Scientist: The antibody covers a mostly helical patch on its target, with one short loop at the edge. The target is the ANTAR domain-containing protein from Arthrobacter sp. Soil762, possibly just one domain of it. Here are the sequences, numbered straight along each chain.

Target: MQERAIREAALVNEQLQLALNTRVLIEQAKGVIAHTAGVDMDAAFNLLWNHARANSQSLHMTAGRIVGRSLTL

Starting antibody, heavy-chain then light-chain variable domain: VH: EVQLLESGGGLVQPGGSLRLSCAVSGIDFGDSIINWVRQAPGKGLEWIGIILPAGDTDYATWAKGRFTISRDNSKNTVYLQMNSLRAEDTAVYYCARLIPGYGGLSGLDLWGQGTLVTVSS VL: DIQMTQSPSSVSASVGDRVTITCQSSPSISNIFLSWYQQKPGKAPKLLIYEASNLQSGVPSRFSGSGSGTDFTLTISSLQPEDFATYYCGGGDKNTNFMTFGGGTKVEIK

This is the structural model for those sequences.
């Protein structure tokens, strides 16, 4: 019983950390796109979104490639 | 704490029009991708349409031409304009958000409580 | 257009049972576009699973998602009293921003 509660709490914490990390990465990618493509942040997000959907990739993965400069939009 | 709140539902005559609002409170409206979804009494969920941060929209085929989604980023609000209403449009109308990085490309991770629209003579 | 066919339409089950719900897409879709929702009477839907198999934050680990292509499954490993609800799948595709819901599966107490 107590082991299950501890395990569930650790899972929730891991999920929250992943969500925060992904959010930061997306904001960074938007900034890179806004600079390289010369667009505002809303348009940068649309470029990120459209690319992720067209390639059937998560926003996390697409944003990471943009921040790491292996992908340019 | 991010919340969605629908408003503007009520009783309307067939052929009439109604504008629903979806107010987004919390720290991050600008990245919000808002969907409208409806549910007729005792029925399943029916997707209506979507609006992206820059204002791009898409609609279900049955909604196109009658329903229009718009957003006002200065008011943190998305709207659903419904025209030429019919009895079959009677439903609870939800706005639902996709948060980048949580629900992926199609998961709606935050829903409002819904607003009832009744189309009746 | 994507069609999502969900089965069964209802299931009667007891606390502790393993419950499996199936959603079939036509045509095939990428896992990244598949999600599962729970809805209790009088409440808005709640996201359970995104990208076919990823558990949403705050959702109990007894829920899991699997499948790919045309066939997707939601499993509740040990049904709890709070799990009696209606479940929906949602799907989309890479070519549009459209979304389609399955018809729903009502999980009822026996």
């Amino acid at each position: 019983m107590q082991e299950r509660a501890i395990r569930e709490a650790a899972l929730v914490n891991e999920q929250l950390q992943l969500a925060l990390n992904t959010r930061v990465l997306i904001e960074q990618a938007k900034g890179v796109i806004a600079h390289t493509a010369g667009v505002d942040m809303d348009a940068a997000f649309n470029l990120l979104w459209n690319h992720a959907r067209a390639n059937s990739q998560s926003l996390h993965m697409t944003a990471g490639r943009i921040v790491g400069r292996s992908l340019t939009l | 704490e991010v919340q969605l709140l629908e408003s503007g539902g009520g009783l309307v005559q067939p052929g009439g029009s109604l504008r629903l609002s979806c107010a987004v409170s919390g720290i991050d409206f600008g990245d919000s991708i808002i969907n409208w979804v409806r549910q007729a009494p005792g029925k399943g969920l029916e997707w209506i349409g979507i609006i992206l941060p820059a204002g791009d929209t898409d609609y279900a085929t049955w909604a196109k031409g009658r329903f229009t989604i718009s957003r006002d980023n200065s008011k943190n609000t998305v709207y659903l304009q419904m025209n030429s209403l019919r009895a079959e449009d009677t439903a609870v109308y939800y706005c639902a958000r996709l948060i980048p990085g949580y629900g992926g490309l199609s998961g709606l991770d935050l829903w409002g409580q819904g607003t009832l629209v009744t189309v009746s003579s | 257009d994507i069609q999502m066919t969900q089965s069964p339409s209802s299931v009667s089950a007891s606390v502790g049972d393993r419950v499996t719900i199936t959603c079939q897409s036509s045509p095939s879709i990428s896992n990244i576009f598949l999600s599962w929702y729970q809805q209790k009477p009088g409440k808005a839907p709640k996201l359970l699973i995104y990208e076919a198999s990823n558990l949403q934050s705050g959702v109990p680990s007894r829920f899991s998602g699997s499948g790919s292509g045309t066939d997707f499954t939601l499993t509740i490993s040990s049904l709890q009293p709070e799990d009696f609800a209606t479940y929906y799948c949602g799907g989309g595709d890479k070519n549009t921003n459209f979304m389609t819901f399955g018809g729903g599966t009502k999980v009822e107490i026996k």

What does that patch offer a binder?

Colleague: Two kinds of chemistry. One part is charged: the target's Arg23 and Lys30 are positive, with negative Glu27 nearby. Another is greasy and aromatic, built around the target's Phe45, Trp49, Leu59 and Ile26. Beside it lie Arg53, Ala54 and the loop Ser56 to Ser58. In the starting model, heavy-chain Asp28 and Asp31 face the positive charges, heavy-chain Ile33, Leu52, Pro53, Leu98, Pro100 and Leu105 cover the greasy part, and the light chain mostly handles Arg53 and the loop. Every structure and every binding effect we discuss is computed; nothing has been measured.

Scientist: Then take the changes in order, each against the best design so far. Briefly: heavy-chain Leu105Thr, in the third heavy-chain loop, and predicted binding?

Colleague: No real effect is predicted, so the starting design stays the best so far. Leu105 lies against the target's Trp49, Ala52, Arg53 and Leu59, and its backbone hydrogen-bonds to Arg53. Thr105 keeps that bond and its contact with Trp49 and Arg53, but loses Ala52 and Leu59. It also gains a side-chain hydrogen bond to Arg53, which may offset the lost greasy contact.

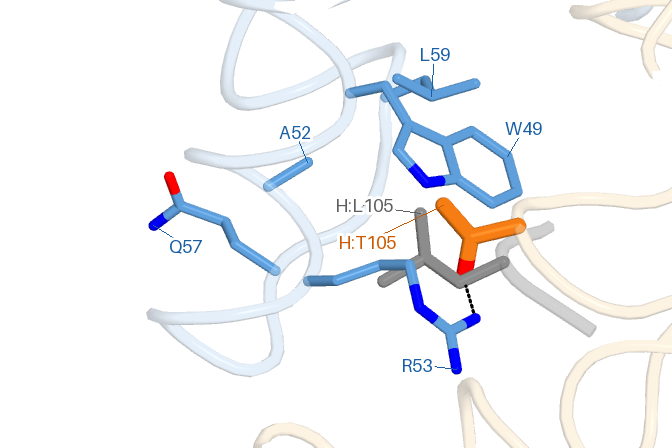
Close-up of heavy-chain Leu105Thr, with the old side chain gray, the new one orange and the target's Trp49, Ala52, Arg53, Gln57 and Leu59 blue. The close-ups each come from a single predicted structure, whose polar contacts are dashed; the description keeps to bonds found in a majority of the models.

Scientist: Is predicted binding preserved, improved or reduced following heavy-chain Gly104Tyr, one position earlier in the same loop?

Colleague: Preserved, according to the model, and the change isn't kept. Gly104 has no lasting contact with the target, and Tyr104 only grazes Leu59. Nearby, the backbone of heavy-chain Gly103 gains a hydrogen bond with the backbone of Leu59, while heavy-chain Pro100 loses its contact with Ile26. The large new ring probably finds too little target surface to matter.

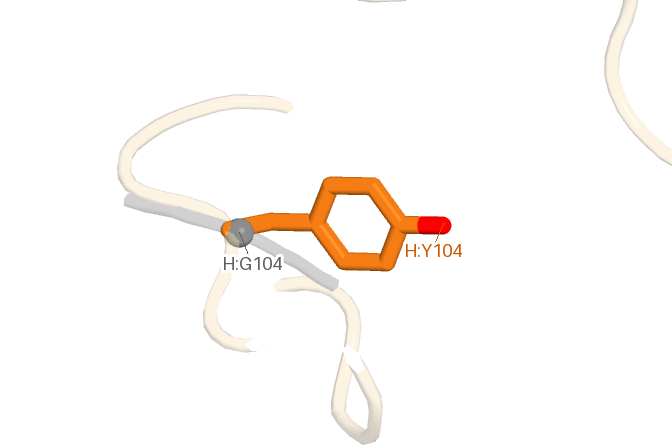
Close-up of heavy-chain Gly104Tyr, where no target residue is close enough to be drawn.

Scientist: The next step pairs heavy-chain Ile33Asn, in the first loop, with heavy-chain Tyr102Phe, in the third. How does the variant fare against the best design so far?

Colleague: It is predicted to fare far worse, and it is dropped. Ile33 sits against the target's Phe45 and Trp49, and Tyr102 against Ala19. The variant yields no reliable model of the complex, so there are no new contacts to compare. A polar Asn facing two aromatic residues is a plausible cause, but the two changes came together and neither can be blamed alone.

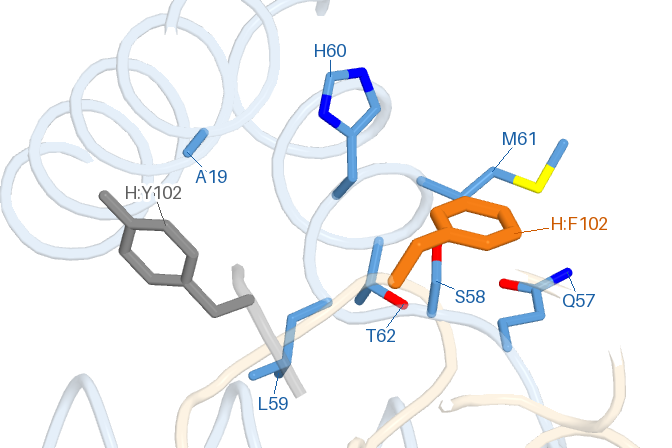
Close-up of heavy-chain Tyr102Phe, the variant laid onto the earlier design's pose, with the target's Ala19, Gln57, Ser58, Leu59, His60, Met61 and Thr62.

Scientist: Does heavy-chain Ala54Gly, in the second loop, enhance predicted binding?

Colleague: No, predicted binding is essentially unaltered, and Ala54 stays. Ala54 rests against the target's Asp42; Gly54 makes only slight contact with Asp42 and Asn46. Heavy-chain Pro100 also loses Ile26. Removing one small methyl group probably costs little here.

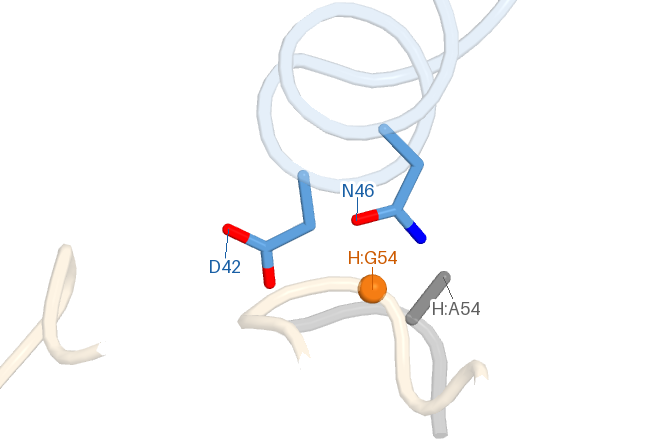
Close-up of heavy-chain Ala54Gly, with the target's Asp42 and Asn46.

Scientist: Briefly: light-chain Asn97Ser, in the third light-chain loop, and predicted binding?

Colleague: About no effect, by prediction, so Asn97 remains. Its side chain hydrogen-bonds to the target's Trp49 and Arg53. Ser97 loses both bonds and only brushes Arg53, and the backbone bond from heavy-chain Leu105 to Arg53 goes too. In return, light-chain Phe98 now rests on Trp49. That new aromatic contact may make up for the lost hydrogen bonds.

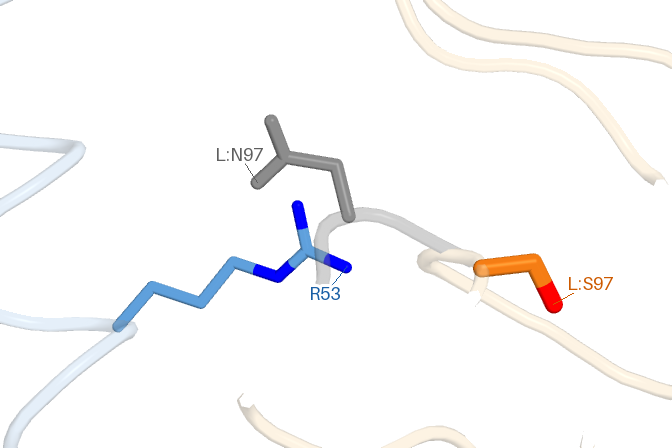
Close-up of light-chain Asn97Ser, the old binder laid onto the new pose, with the target's Arg53.

Scientist: Is predicted binding preserved, improved or reduced following heavy-chain Pro53Asp, in the second loop?

Colleague: Reduced, the predictions say, and the change is rejected. Pro53 lies against the target's Asp42 and Phe45. With Asp53 the model can't place the antibody reliably, so its new contacts are unknown. A likely reason is charge: Asp53 would put a negative group near Asp42, which is also negative.

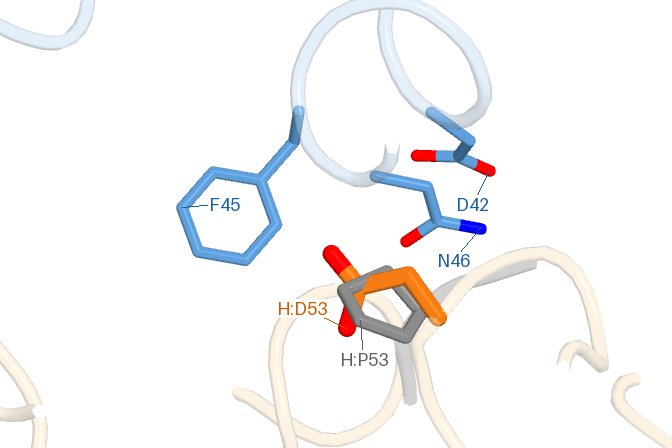
Close-up of heavy-chain Pro53Asp, with the target's Asp42, Phe45 and Asn46.

Scientist: How does light-chain Glu51Thr, in the second light-chain loop, fare against the best design so far?

Colleague: It is predicted to fare far worse, and Glu51 is retained. That is hard to explain: Glu51 makes only marginal contact with the target's Ser58, and the variant gives no dependable pose. The contacts don't account for so large a drop.

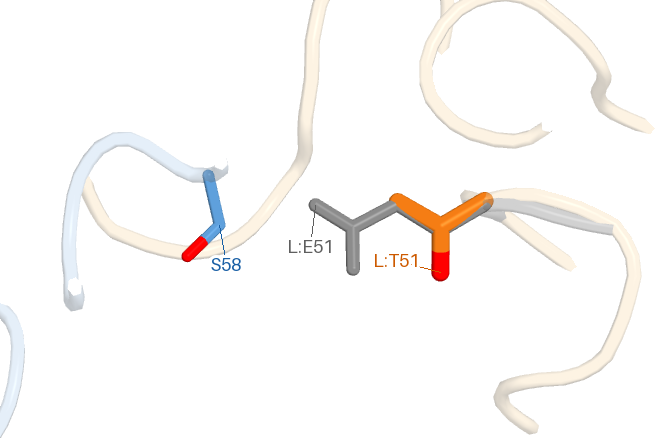
Close-up of light-chain Glu51Thr, the variant laid onto the earlier design's pose, with the target's Ser58.

Scientist: Now heavy-chain Pro53Leu + light-chain Lys94Trp. Does this variant enhance predicted binding?

Colleague: No, it is predicted to reduce binding by a wide margin, so neither change is carried forward. Pro53 touches the target's Asp42 and Phe45, while Lys94 lies loosely near Arg53, Ala54 and Ser56. No trustworthy pose comes out for the pair. Trp is much bulkier than Lys and may not fit, but this step can't separate its effect from that of Leu53.

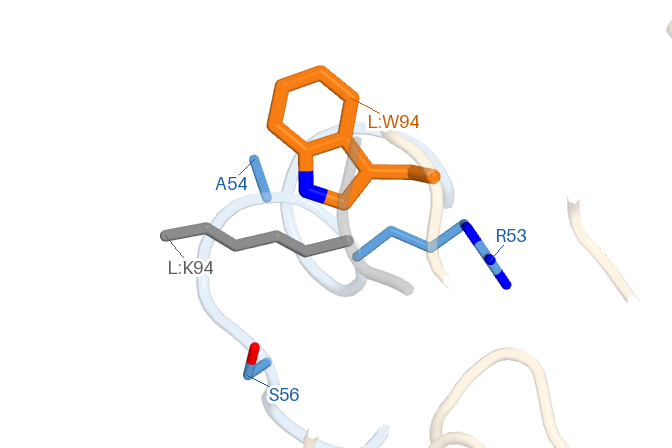
Close-up of light-chain Lys94Trp, the variant laid onto the earlier design's pose, with the target's Arg53, Ala54 and Ser56.

Scientist: Briefly: heavy-chain Asp28Glu, in the first loop, and predicted binding?

Colleague: No effect worth counting is predicted, and Asp28 stays. Asp28 forms a salt bridge with the target's Arg23, and so does Glu28. Both side chains are negative, which probably explains why the swap is neutral.

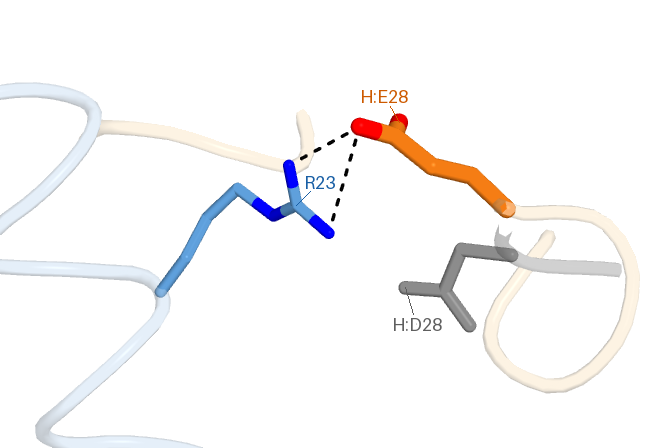
Close-up of heavy-chain Asp28Glu, with the target's Arg23.

Scientist: Is predicted binding preserved, improved or reduced following light-chain Asp93Glu, in the third light-chain loop?

Colleague: Improved, in the predictions, so Glu93 becomes part of the best design so far. Before and after, residue 93 uses its backbone to hydrogen-bond to the target's Arg53. The differences lie elsewhere: light-chain Asn95 now rests on Ala54, while heavy-chain Pro100 loses Ile26. Glu keeps the negative charge on a longer side chain, but the contacts don't clearly show why that helps.

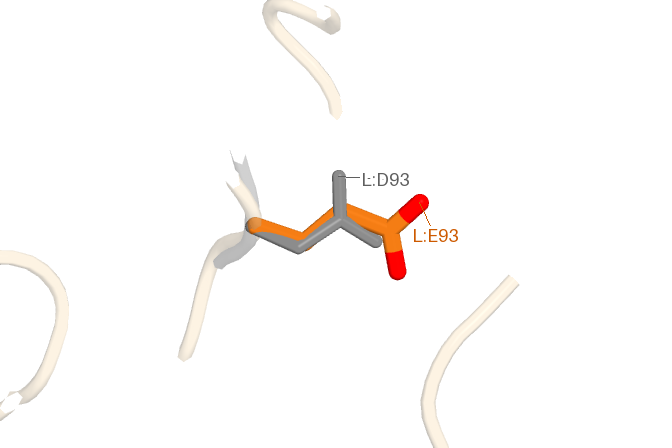
Close-up of light-chain Asp93Glu, where no target residue is close enough to be drawn.

Scientist: Heavy-chain Leu105Thr comes up again, now alongside Glu93. How does it fare against the best design so far?

Colleague: It is predicted to fare about equally, as it did before, and Leu105 stays. This time Thr105 keeps only its contact with the target's Trp49. It loses Ala52, Arg53 and Leu59, as well as the backbone bond to Arg53, and light-chain Ile32 lets go of Ser58. Those losses would suggest a penalty, so the contacts don't explain the neutral result.

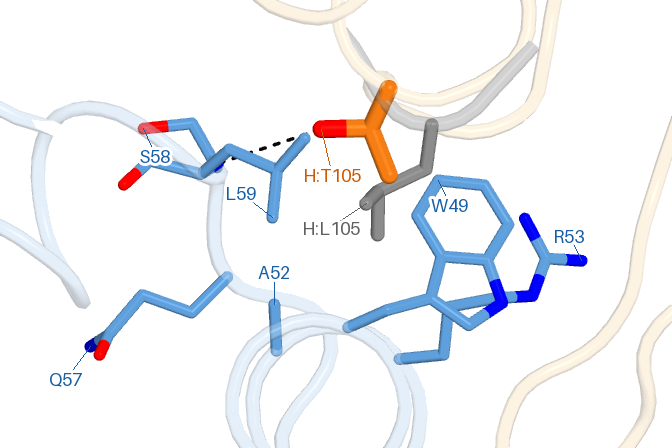
Close-up of heavy-chain Leu105Thr, with the target's Trp49, Ala52, Arg53, Gln57, Ser58 and Leu59.

Scientist: Does light-chain Glu93Tyr + Phe98Pro, both in the third light-chain loop, enhance predicted binding?

Colleague: No, it is predicted to reduce binding, and Glu93 and Phe98 stay. Tyr93 loses the backbone bond to the target's Arg53 and merely skims it, whereas Pro98 sits more firmly against Arg53 than Phe98 did. Heavy-chain Ile50 gains Trp49, and heavy-chain Asp58 gains a salt bridge with Arg53. Against that, the backbone bond from heavy-chain Leu105 to Arg53, light-chain Ile32's contact with Ser58 and light-chain Asn97's bond to Trp49 all disappear. The lost hydrogen bonds may outweigh the gains, though the step can't say which change is responsible.

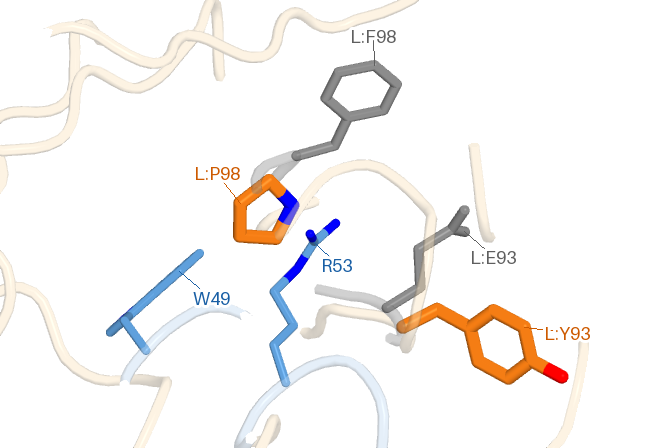
Close-up of light-chain Glu93Tyr and Phe98Pro, with the target's Trp49 and Arg53.

Scientist: Briefly: light-chain Ser57Gln, in the second light-chain loop, and predicted binding?

Colleague: Next to no effect, by prediction, so Ser57 is kept. Ser57 only just reaches the target's Leu16, and Gln57 has no stable contact at all. There was probably little contact here to lose.

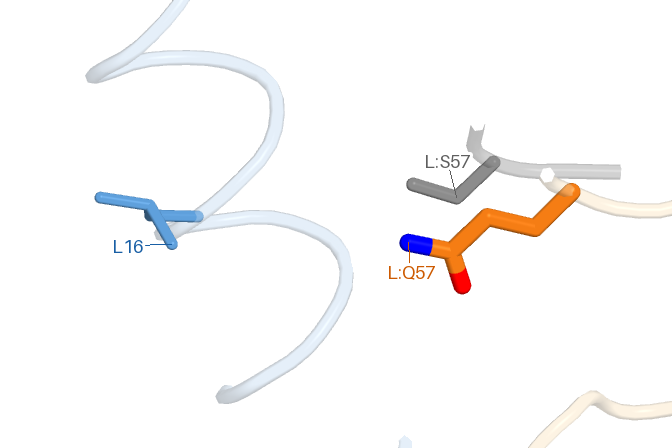
Close-up of light-chain Ser57Gln, with the target's Leu16.

Scientist: Is predicted binding preserved, improved or reduced following heavy-chain Ala54Ser, at the position where Gly was tried?

Colleague: Improved, according to the predictions, and Ser54 joins the best design so far. Ala54's contact with the target's Asp42 gives way to a hydrogen bond from Ser54 to Asn46. Light-chain Ser57 also gains one to Gln15. A small polar side chain probably suits Asn46 better than a methyl group does.

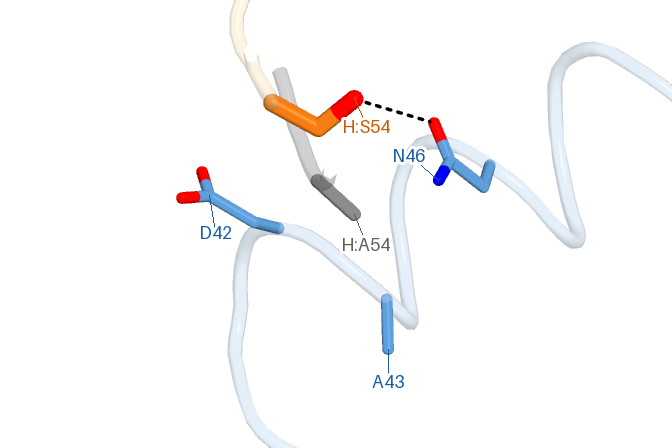
Close-up of heavy-chain Ala54Ser, with the target's Asp42, Ala43 and Asn46.

Scientist: How does light-chain Lys94Phe fare against the best design so far?

Colleague: It is predicted to fare far worse, and Lys94 remains. Lys94 now lies against the target's Ala54, and with Phe94 the model finds no pose it can rely on. A rigid aromatic ring may simply be too bulky here. That would also fit the earlier step with Trp94, although Leu53 was present there too.

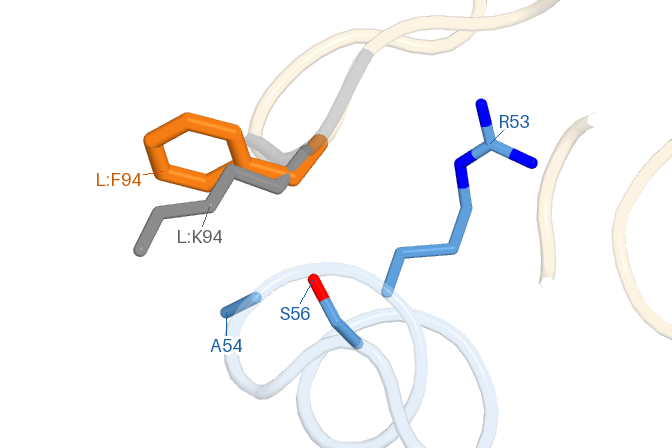
Close-up of light-chain Lys94Phe, with the target's Arg53, Ala54 and Ser56.

Scientist: Does heavy-chain Gly101Asn, in the third heavy-chain loop, enhance predicted binding?

Colleague: No, predicted binding is roughly unaltered, so Gly101 holds its place. Gly101 lightly touches the target's Leu18, Ala19 and Thr22, whereas Asn101 settles against Arg23. Exchanging several faint contacts for one firmer one seems to come out even.

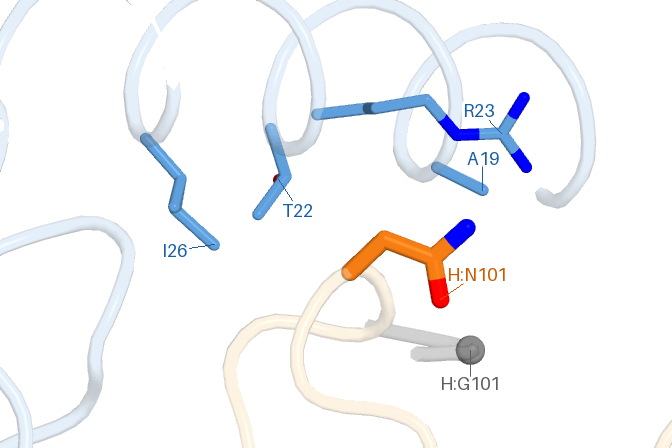
Close-up of heavy-chain Gly101Asn, the old binder laid onto the new pose, with the target's Ala19, Thr22, Arg23 and Ile26.

Scientist: Briefly: heavy-chain Gly101Trp, at the same position, and predicted binding?

Colleague: It improves it, the model predicts, and Trp101 enters the best design so far. Where Gly101 made only faint contact, Trp101 lies firmly against the target's Ala19, Thr22 and Arg23. Its large aromatic surface probably covers more of the helix than Asn101 could.

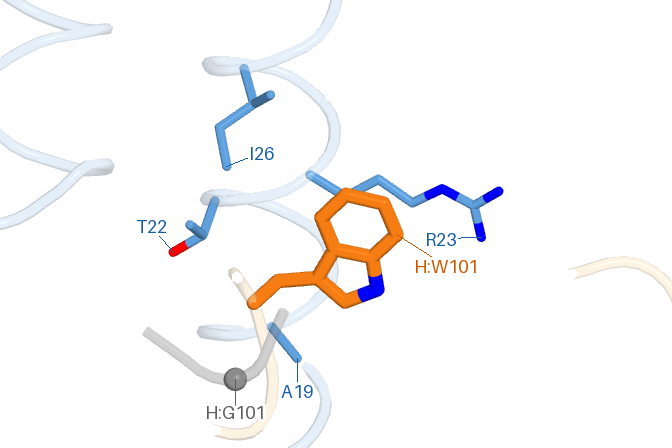
Close-up of heavy-chain Gly101Trp, with the target's Ala19, Thr22, Arg23 and Ile26.

Scientist: Next, heavy-chain Leu105Thr + light-chain Ser57Leu. Is predicted binding preserved, improved or reduced?

Colleague: Improved, by prediction, and both changes are adopted. Thr105 gives up Leu105's greasy contacts with the target's Trp49, Ala52, Arg53 and Leu59. It keeps the backbone bond to Arg53, and its side chain hydrogen-bonds to the backbone of Leu59. Leu57 trades Ser57's hydrogen bond to Gln15 for contact with Gln15 and Leu16. Elsewhere, heavy-chain Pro100 regains Ile26, light-chain Gln56 gains a backbone bond to Gln15 and light-chain Ser61 a bond to Glu8, while light-chain Glu93 loses its bond to Arg53. Leu57 meeting greasy Leu16 may help, since Leu105Thr alone was neutral twice, but Ser57Leu was never tried alone.

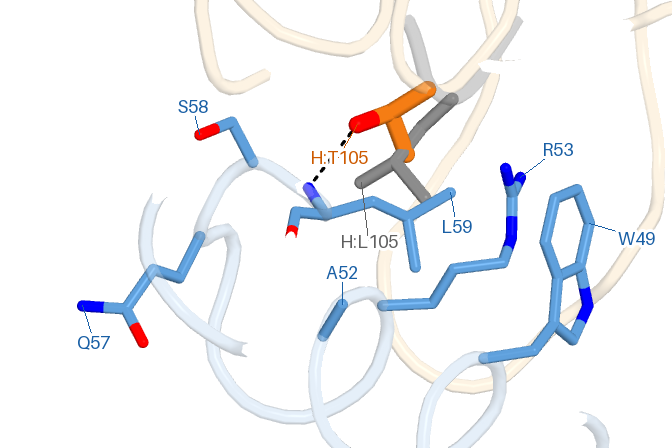
Close-up of heavy-chain Leu105Thr, with the target's Trp49, Ala52, Arg53, Gln57, Ser58 and Leu59.

Scientist: Where does that leave the antibody?

Colleague: That last variant is the best overall. It carries heavy-chain Ala54Ser, Gly101Trp and Leu105Thr, with light-chain Ser57Leu and Asp93Glu, and is predicted to bind far better than the start. Whether it really binds is unknown.

Final antibody, heavy-chain then light-chain variable domain: VH: EVQLLESGGGLVQPGGSLRLSCAVSGIDFGDSIINWVRQAPGKGLEWIGIILPSGDTDYATWAKGRFTISRDNSKNTVYLQMNSLRAEDTAVYYCARLIPWYGGTSGLDLWGQGTLVTVSS VL: DIQMTQSPSSVSASVGDRVTITCQSSPSISNIFLSWYQQKPGKAPKLLIYEASNLQLGVPSRFSGSGSGTDFTLTISSLQPEDFATYYCGGGEKNTNFMTFGGGTKVEIK

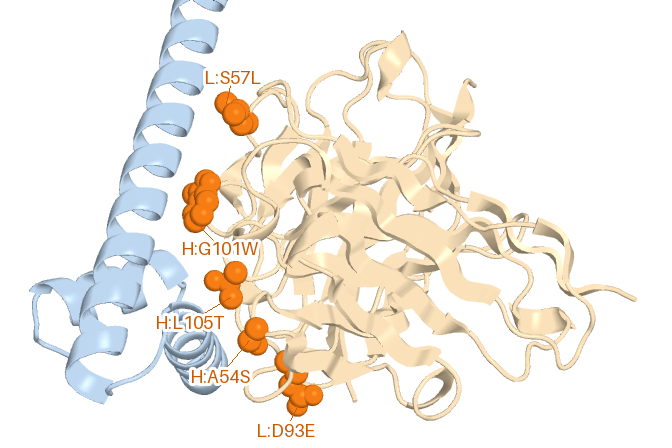
The whole final complex, with the target pale blue, the binder pale orange and the side chains that differ from the start shown as orange spheres.

Scientist: So what does this target want from a binder?

Colleague: The predictions favor negative side chains facing the target's Arg23 and Lys30. Heavy-chain Asp28 and Asp31 do that job, and Glu serves as well as Asp at 28. The greasy surface around Phe45, Trp49 and Leu59 calls for greasy partners: heavy-chain Ile33, Leu52, Pro53, Leu98 and Pro100. Asn at 33 is a risk, though it was tested only alongside Tyr102Phe. At 53, avoid Asp; Leu remains unresolved.

Heavy-chain 54 should stay small, with Ser, which can bond to Asn46, favored over Ala, and Gly no better than Ala. Heavy-chain 101 rewards a broad aromatic Trp along the helix at Ala19, Thr22 and Arg23, where Asn brings no gain. Heavy-chain 105 accepts Leu or Thr.

On the light chain, Ile32 and Phe33 cover the loop and Arg53, though neither was varied. Glu is favored over Asp at 93, for reasons the contacts leave unclear; Tyr there did worse, but only together with Phe98Pro. Keep Lys94, because Phe there is predicted to be very damaging, and be wary of any bulky ring. Keep Glu51 too, even without an explanation. Leu57 looks promising beside Leu16, with the caution that its gain came together with Thr105, while Gln57 adds nothing. Asn97 can become Ser at little predicted cost, at least in the starting design.